# Fitting a minibinder to an HxlR-type protein

How can a small helical protein cover a surface that mixes oily side chains with charged ones? Burying nonpolar groups is usually favorable, while a charge taken out of water needs a partner in return. The target here, an HTH hxlR-type domain-containing protein from the Terrabacteria group, poses this problem to a 74-residue minibinder.

Target sequence: MSDPICPGSIERLLEILEGKWTLLLLRHLFNGVKRFGELRRALHPISPKTLTDRLRLLEEREIVTRTVYSEVPLHVEYQLTERGRRLEPIFIAMGVWVQSDASDPKNEPVSKSLSS

Starting binder: SREEIVERARRRAEELSRALRENGLEGLARAFDRIIDSLLEAIEEAGSPEQFEELIELFGLLAGLAEIPLRARQ

Backbone model:
Amino acid sequence: MSDPICPGSIERLLEILEGKWTLLLLRHLFNGVKRFGELRRALHPISPKTLTDRLRLLEEREIVTRTVYSEVPLHVEYQLTERGRRLEPIFIAMGVWVQSDASDPKNEPVSKSLSS
Amino acid sequence: SREEIVERARRRAEELSRALRENGLEGLARAFDRIIDSLLEAIEEAGSPEQFEELIELFGLLAGLAEIPLRARQ
Repeated sequence: MSDPICPGSIERLLEILEGKWTLLLLRHLFNGVKRFGELRRALHPISPKTLTDRLRLLEEREIVTRTVYSEVPLHVEYQLTERGRRLEPIFIAMGVWVQSDASDPKNEPVSKSLSS
Repeated sequence: SREEIVERARRRAEELSRALRENGLEGLARAFDRIIDSLLEAIEEAGSPEQFEELIELFGLLAGLAEIPLRARQ
């Protein structure tokens, strides 16, 4: 049976997700295999250096894998590893949880209350 | 305005961080502070209205995640 999320587990999750743009980068990678240029356009105005650094860090954490195809011109793709794909249900669950709270006026999602 | 939304987000983040610390969850509070600071910077630099909305949604998800241990301690 799934246990409640303990604070230490949430802390470790946030450490994996930390960094400017990291959450948005992961969100786009949930949609499939991406080339560097696709990610850079989706995350505009991210600098190439920041994107490279974020991708390298996620590779080191075994969240993202980088595949180089020996073609002319060189073809490089990024995608989530099996470990990285396990983050997607967590993002979905958080969204569902927040939306279910929105049916109670006192629990309106922060994102929605910030927009109004 | 976007400025008002960012101000409210910052205030909410400060409230959550304080609540986490008051409940003895300092490690979680530090992790939350770091990711929220980075996210707020991204929100201020958002390159389109669509990206701004997406980042605000992510802020809401993180705030909701941080609230879970607080509800368990109520």

All structures and outcomes below come from computation, and none has been confirmed by experiment. Each variant is made from, and compared with, the parent, meaning the best design so far. Swaps are always in the binder, and target residues are marked as such.

## 1. L61D

What happens to binding in the L61D variant?

Result: It is predicted to go down, so the parent stays. L61, in helix 3, rests against target M94. Aspartate keeps that contact, and binder I68 gains one with target W97, but holding a carboxylate against a nonpolar methionine probably costs too much hydration.

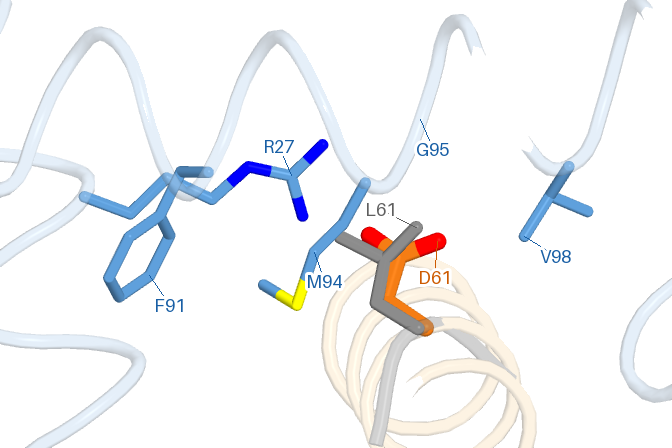
L61D near target R27, F91, M94, G95 and V98, with the old side chain gray, the new one orange and target residues blue. Each close-up shows one of several predicted models, with close polar atoms joined by dashes; the text follows the consensus of the predictions, so the two can differ.

## 2. Q51R and F59W

Does the pair Q51R and F59W help or hurt?

Result: It hurts predicted binding badly and is dropped. In the parent's helix 3, Q51 touches target W21 and L24 and hydrogen-bonds to the backbone of target A42 and H44, while F59 meets target V110 and L114. The variant cannot be placed reliably on the target. Either larger side chain might be responsible.

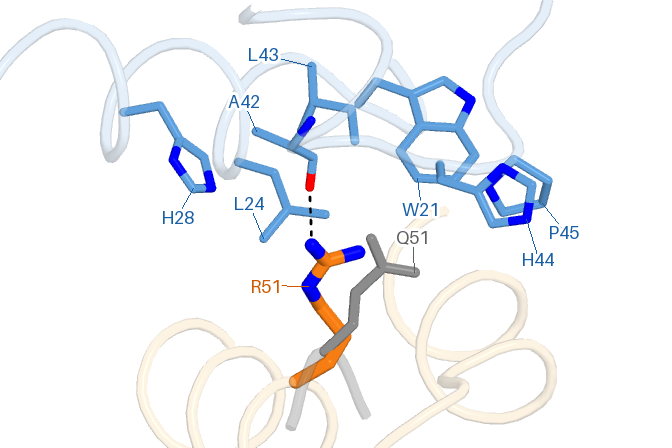
Q51R with target W21, L24, A42, H44 and their neighbors.

## 3. G64A

True or false: G64A strengthens binding to the target.

Result: False; computed binding is essentially unchanged, and the parent stays. G64, in helix 3, only grazes target W97 and V98, and alanine grazes just V98. The added methyl group seems to be tolerated without burying much surface.

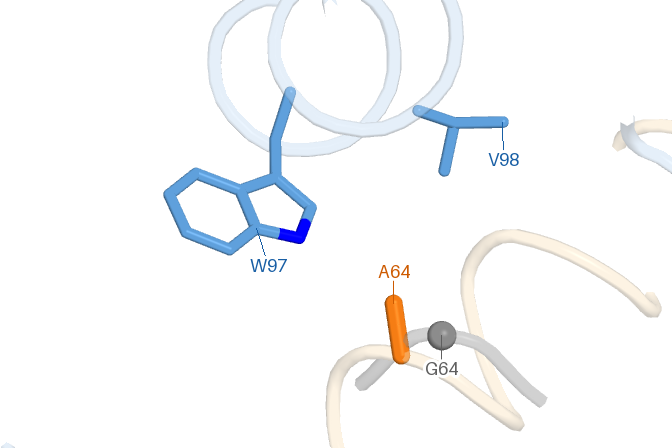
G64A beside target W97 and V98.

## 4. I35A and G64A

Does the variant with I35A and G64A represent an improvement in binding?

Result: Yes, a predicted improvement, and both swaps enter the parent. I35, in helix 2, contacts target L17, E18 and L23, whereas alanine reaches only E18. A64 just brushes target W97 and V98. Elsewhere, binder R8 gains a hydrogen bond to the backbone of target S116.

Because G64A alone made little difference, the comparison points to I35A, at least alongside A64. A smaller side chain may let helix 2 settle more comfortably, even though it touches less.

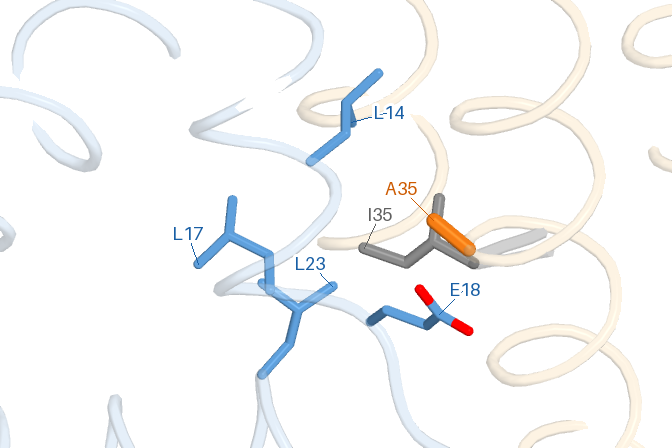
I35A among target L14, L17, E18 and L23.

## 5. G27P and A35K

How do G27P and A35K together affect affinity for the target?

Result: Modelled affinity decreases sharply, and neither swap is kept. Position 27, early in helix 2, hardly meets target E11 before or after. K35 reaches target L17 and L23 and hydrogen-bonds to the backbone of target L17 and G19, but binder R34 loses its salt bridge to target E15. Partly burying the lysine may cost more than its bonds repay, or proline may strain the helix.

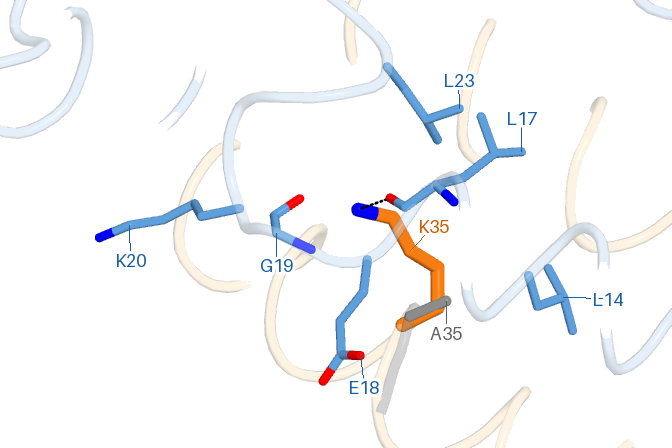
A35K with target L14, L17, E18, G19, K20 and L23.

## 6. L58R

Does L58R give this binder better affinity than the parent has?

Result: No, far poorer predicted affinity, so the parent stands. L58, in helix 3, nestles among target L23, L24, R27 and F91. With arginine, no trustworthy binding arrangement emerges. A long cation would plausibly suit neither the nonpolar residues nor the positive charge of target R27.

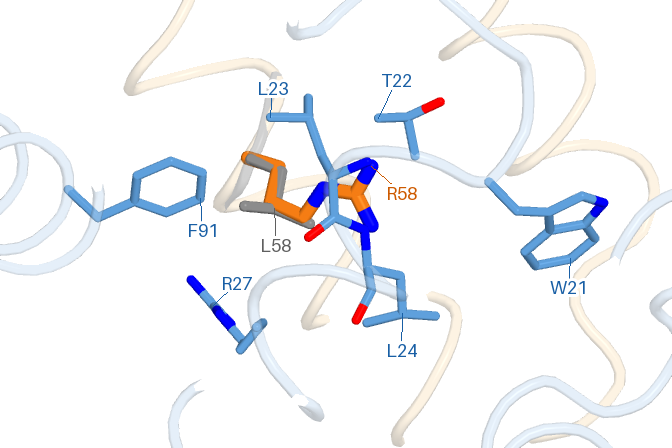
L58R laid onto the parent's pose, with target W21, T22, L23, L24, R27 and F91.

## 7. E45Q

What happens to binding when E45Q is introduced?

Result: It is expected to fall, and glutamate stays. E45, in helix 2, lies against target K20 and forms a salt bridge with it. Glutamine offers only a hydrogen bond. As the two side chains are similar in size, the charge probably matters, although binder Q51 also loses contact with target W21.

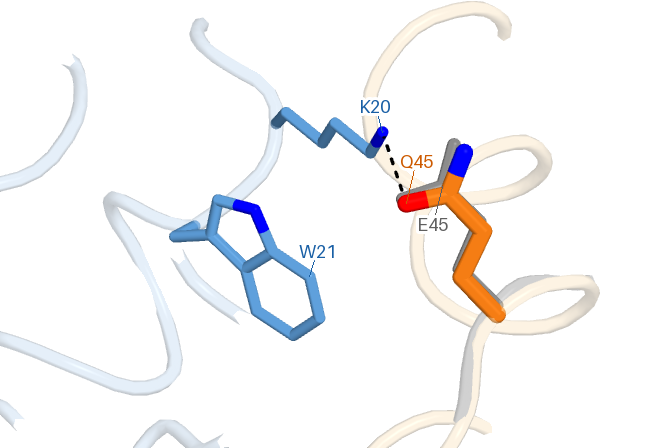
E45Q beside target K20 and W21.

## 8. R71Y

Does R71Y help or hurt?

Result: Neither, by prediction, so the parent is unchanged. R71, late in helix 3, leans on target W97, forms a salt bridge with target D101 and hydrogen-bonds to target N107. Tyrosine keeps only the tryptophan contact, while binder L62 and P69 pick up target L14 and P7, respectively. The polar links may be worth little, or the new packing may offset their loss.

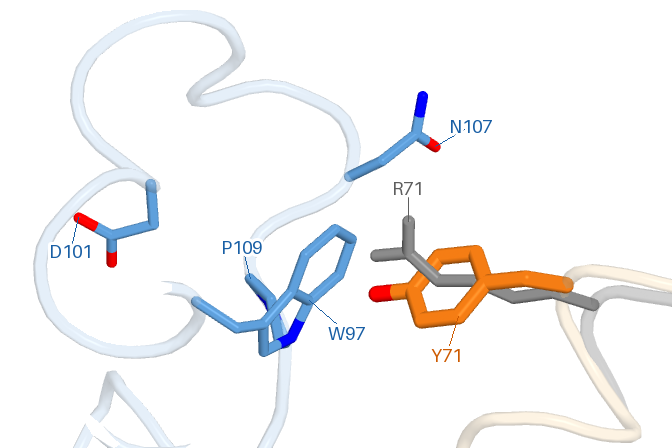
R71Y near target W97, D101, N107 and P109.

## 9. A42E and E54Q

True or false: combining A42E with E54Q strengthens binding.

Result: False; modelled binding gets weaker, and both swaps are discarded. In helix 2, E42 keeps alanine's contacts with target K20 and W21 and adds a hydrogen bond to the latter's backbone. In helix 3, Q54 still touches target L24 but lacks glutamate's salt bridge to target R27. Helix 1 also loses contacts with target L114. The missing salt bridge is a plausible cause, though the swaps are not separated.

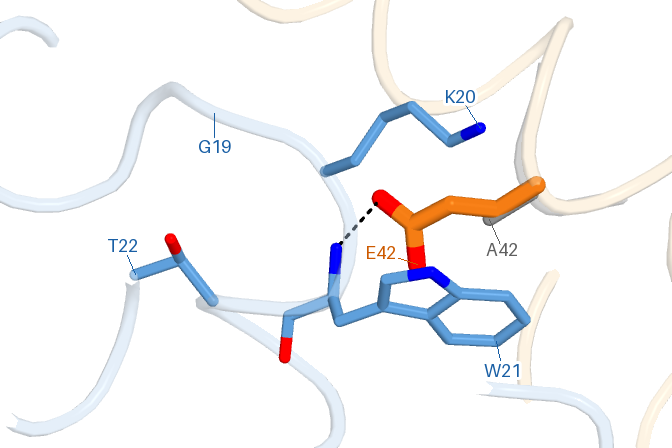
A42E with target G19, K20, W21 and T22.

## 10. E54S

Is the E54S variant an improvement in binding?

Result: No, a predicted regression, and E54 remains. Serine is short and neutral, so the packing with target L24 and the salt bridge to target R27 both fade to glancing contact. This single swap suggests that glutamate's reach, its charge or both are useful here.

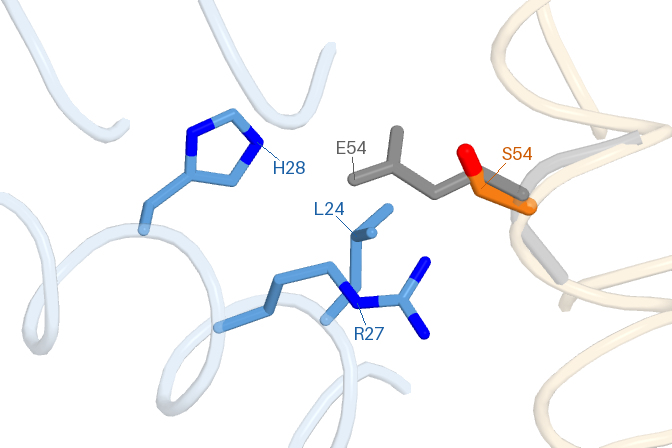
E54S near target L24, R27 and H28.

## 11. R71A

What is the effect of R71A on affinity?

Result: Computed affinity increases, and this variant becomes the parent. Alanine gives up arginine's links to target D101 and N107 and only skims target W97. Binder Q51 regains a hydrogen bond to the backbone of target A42, but other contacts disappear, so the contacts do not explain the gain. Together with R71Y, the result suggests that arginine's polar links are dispensable.

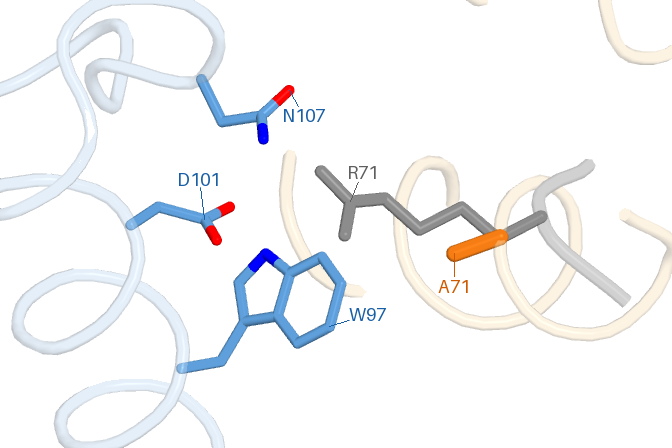
R71A beside target W97, D101 and N107.

## 12. L39I and E45Y

Do L39I and E45Y give better affinity than the parent has?

Result: No, much poorer affinity is predicted, and the pair is dropped. Both sit in helix 2. L39 presses against target L23, which isoleucine scarcely reaches. Y45 loses the salt bridge to target K20 and merely brushes target K20, W21 and P45. Binder E41 pairs with that lysine instead, apparently without compensating. The outcome agrees with E45Q, but lost packing at position 39 may contribute too.

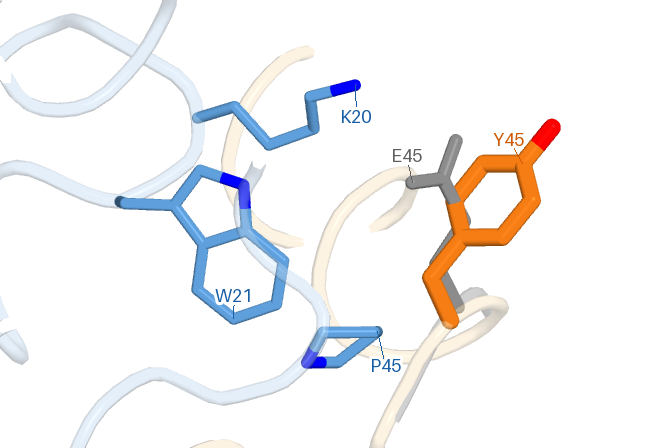
E45Y with target K20, W21 and P45.

## 13. L28F and E57K

What happens to binding in the variant carrying L28F and E57K?

Result: It is predicted to drop steeply, so the parent stays. L28, in helix 2, contacts target P7, I10 and E11, and phenylalanine adds target L14 to these. E57, in helix 3, forms a salt bridge with target R27, whereas lysine finds no lasting partner. Charge reversal is a likely cause, but crowding by the aromatic ring cannot be excluded.

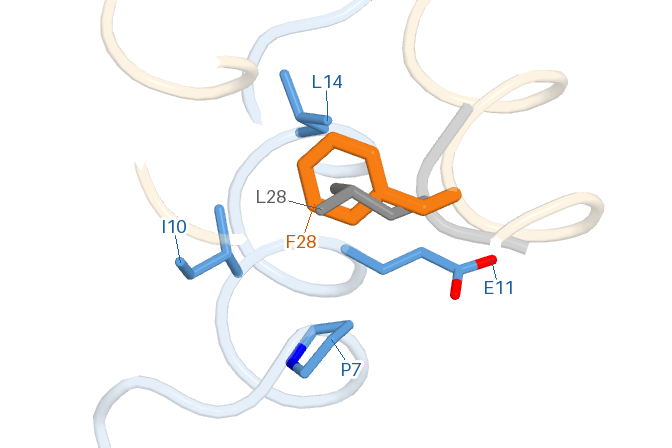
L28F among target P7, I10, E11 and L14.

## 14. A42M and R73K

Do A42M and R73K help or hurt?

Result: They hurt computed binding and are not kept. M42 touches target K20 and W21, as alanine does, while position 73, at the end of helix 3, loses a faint contact with target P7. Binder Q51 loses its hold on target L24 and on the backbone of target A42. Methionine's bulk may displace that glutamine, though neither swap is tested alone.

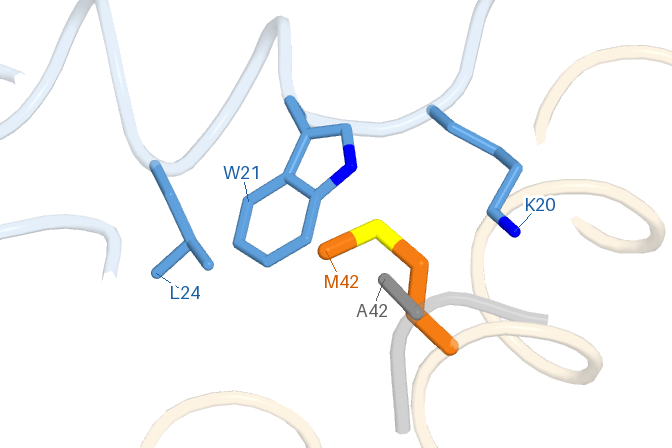
A42M near target K20, W21 and L24.

## 15. L28E

True or false: L28E strengthens binding to the target.

Result: False; predicted binding gets far weaker, and leucine stays. Glutamate loses the contacts with target P7 and I10 and puts its negative charge close to target E11. Lost nonpolar packing and repulsion probably act together, and a new contact between binder F32 and target L14 does not rescue the variant.

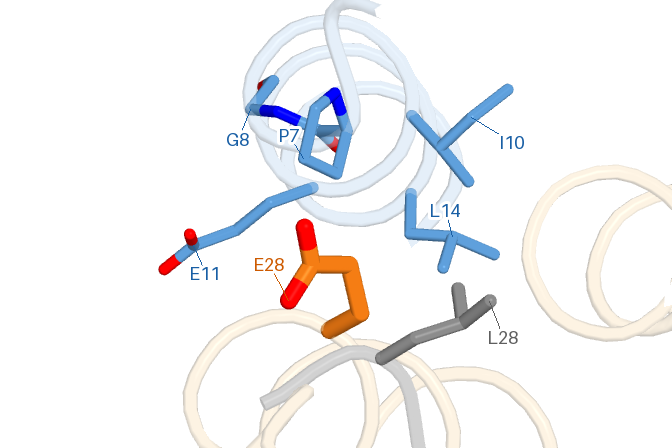
L28E with target P7, G8, I10, E11 and L14.

## 16. A42T

Does the A42T variant represent an improvement in binding?

Result: Yes, a modelled improvement, and the swap joins the parent. Alanine rests on target K20 and W21, while threonine lies against the tryptophan and hydrogen-bonds to its backbone. Nearby, binder S38 gains a hydrogen bond to the backbone of target G19, and binder E45 gains one to target W21.

A compact polar side chain seems to support this network. Glutamate also bonds to that tryptophan's backbone in variant 9, so the bond alone does not guarantee a gain, although E54Q clouds that comparison.

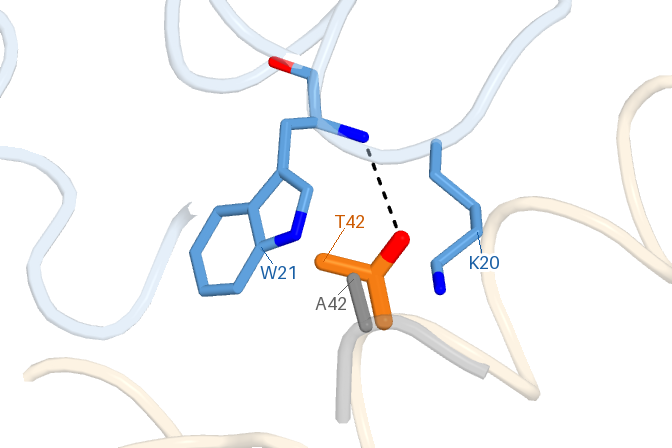
A42T beside target K20 and W21.

## 17. L39M and E67R

What effect do L39M and E67R have on affinity?

Result: No discernible effect is predicted, and the parent is retained. M39 preserves leucine's contact with target L23. In helix 3, E67R removes a negative charge near target D101, but arginine gains no stable partner. Packing shifts elsewhere: binder L61 gains target F91, for example, while binder I68 loses target W97. These changes may cancel, or each may be minor.

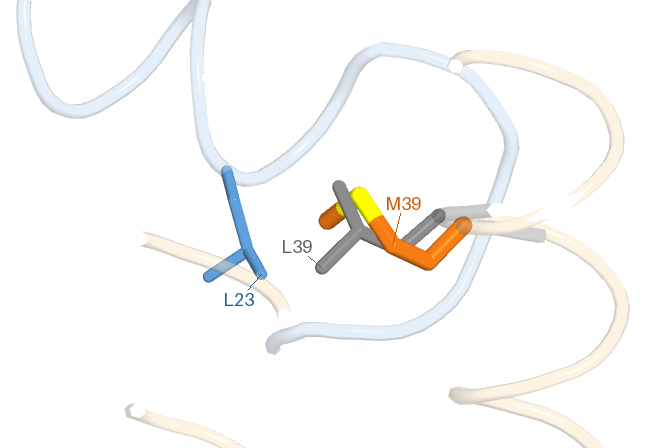
L39M beside target L23.

## 18. A46E and L58I

Do A46E and L58I give the binder better affinity than the parent has?

Result: No, expected affinity is far poorer, and both are rejected. In the parent, loop residue A46 grazes target P45, and L58 sits against target L23 and L24. The variant's placement is too uncertain for contacts to be read. Isoleucine branches closer to the backbone and may fit poorly, but the new glutamate could also be responsible.

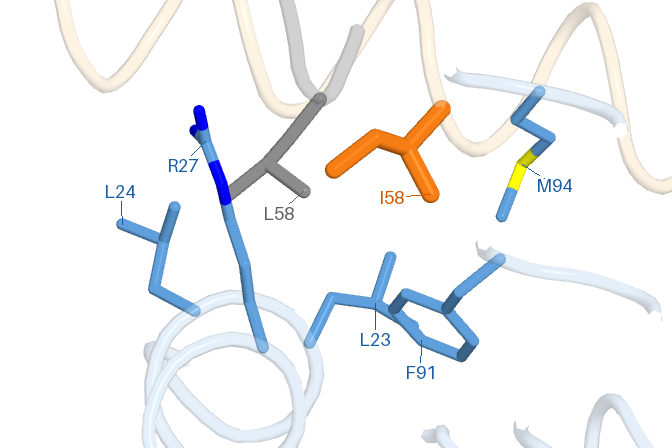
L58I laid onto the parent's pose, with target L23, L24, R27, F91 and M94.

## What this target wants from a binder

The best design is variant 16, which carries I35A, A42T, G64A and R71A. It is predicted to bind far better than the starting design, and its interface is modelled with confidence.

Final sequence: SREEIVERARRRAEELSRALRENGLEGLARAFDRAIDSLLETIEEAGSPEQFEELIELFGLLAALAEIPLAARQ

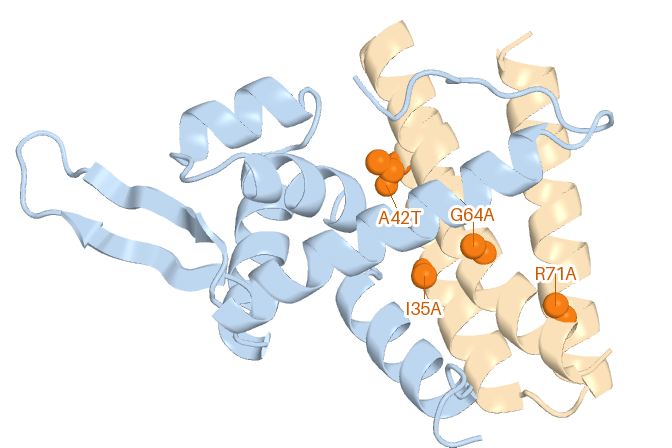
The whole final complex, with the target pale blue, the binder pale orange and the side chains that differ from the start as orange spheres.

The predictions favor nonpolar side chains over the target's oily patches: binder L28 on target P7 and I10, binder L58 on target L23 and L24, and binder L61 on target M94. The charged replacement tried at each lowers predicted binding, severely at positions 28 and 58.

They also favor acidic partners for the target's basic residues, with binder E45 facing target K20 and binder E54 and E57 near target R27. Single swaps support E45 and E54, although E54 keeps only its packing on target L24 in the final model. The case for E57 rests on a paired swap.

Small side chains are preferred at binder positions 35 and 71, where alanine does best, and at 42, where threonine bonds to the target's backbone. Position 64 accepts glycine or alanine. Paired swaps suggest, less firmly, avoiding long side chains at 35 and 42 and leaving binder Q51 and F59 alone. The clearest thing to avoid, in these predictions, is a charge where a leucine covers the target's nonpolar surface.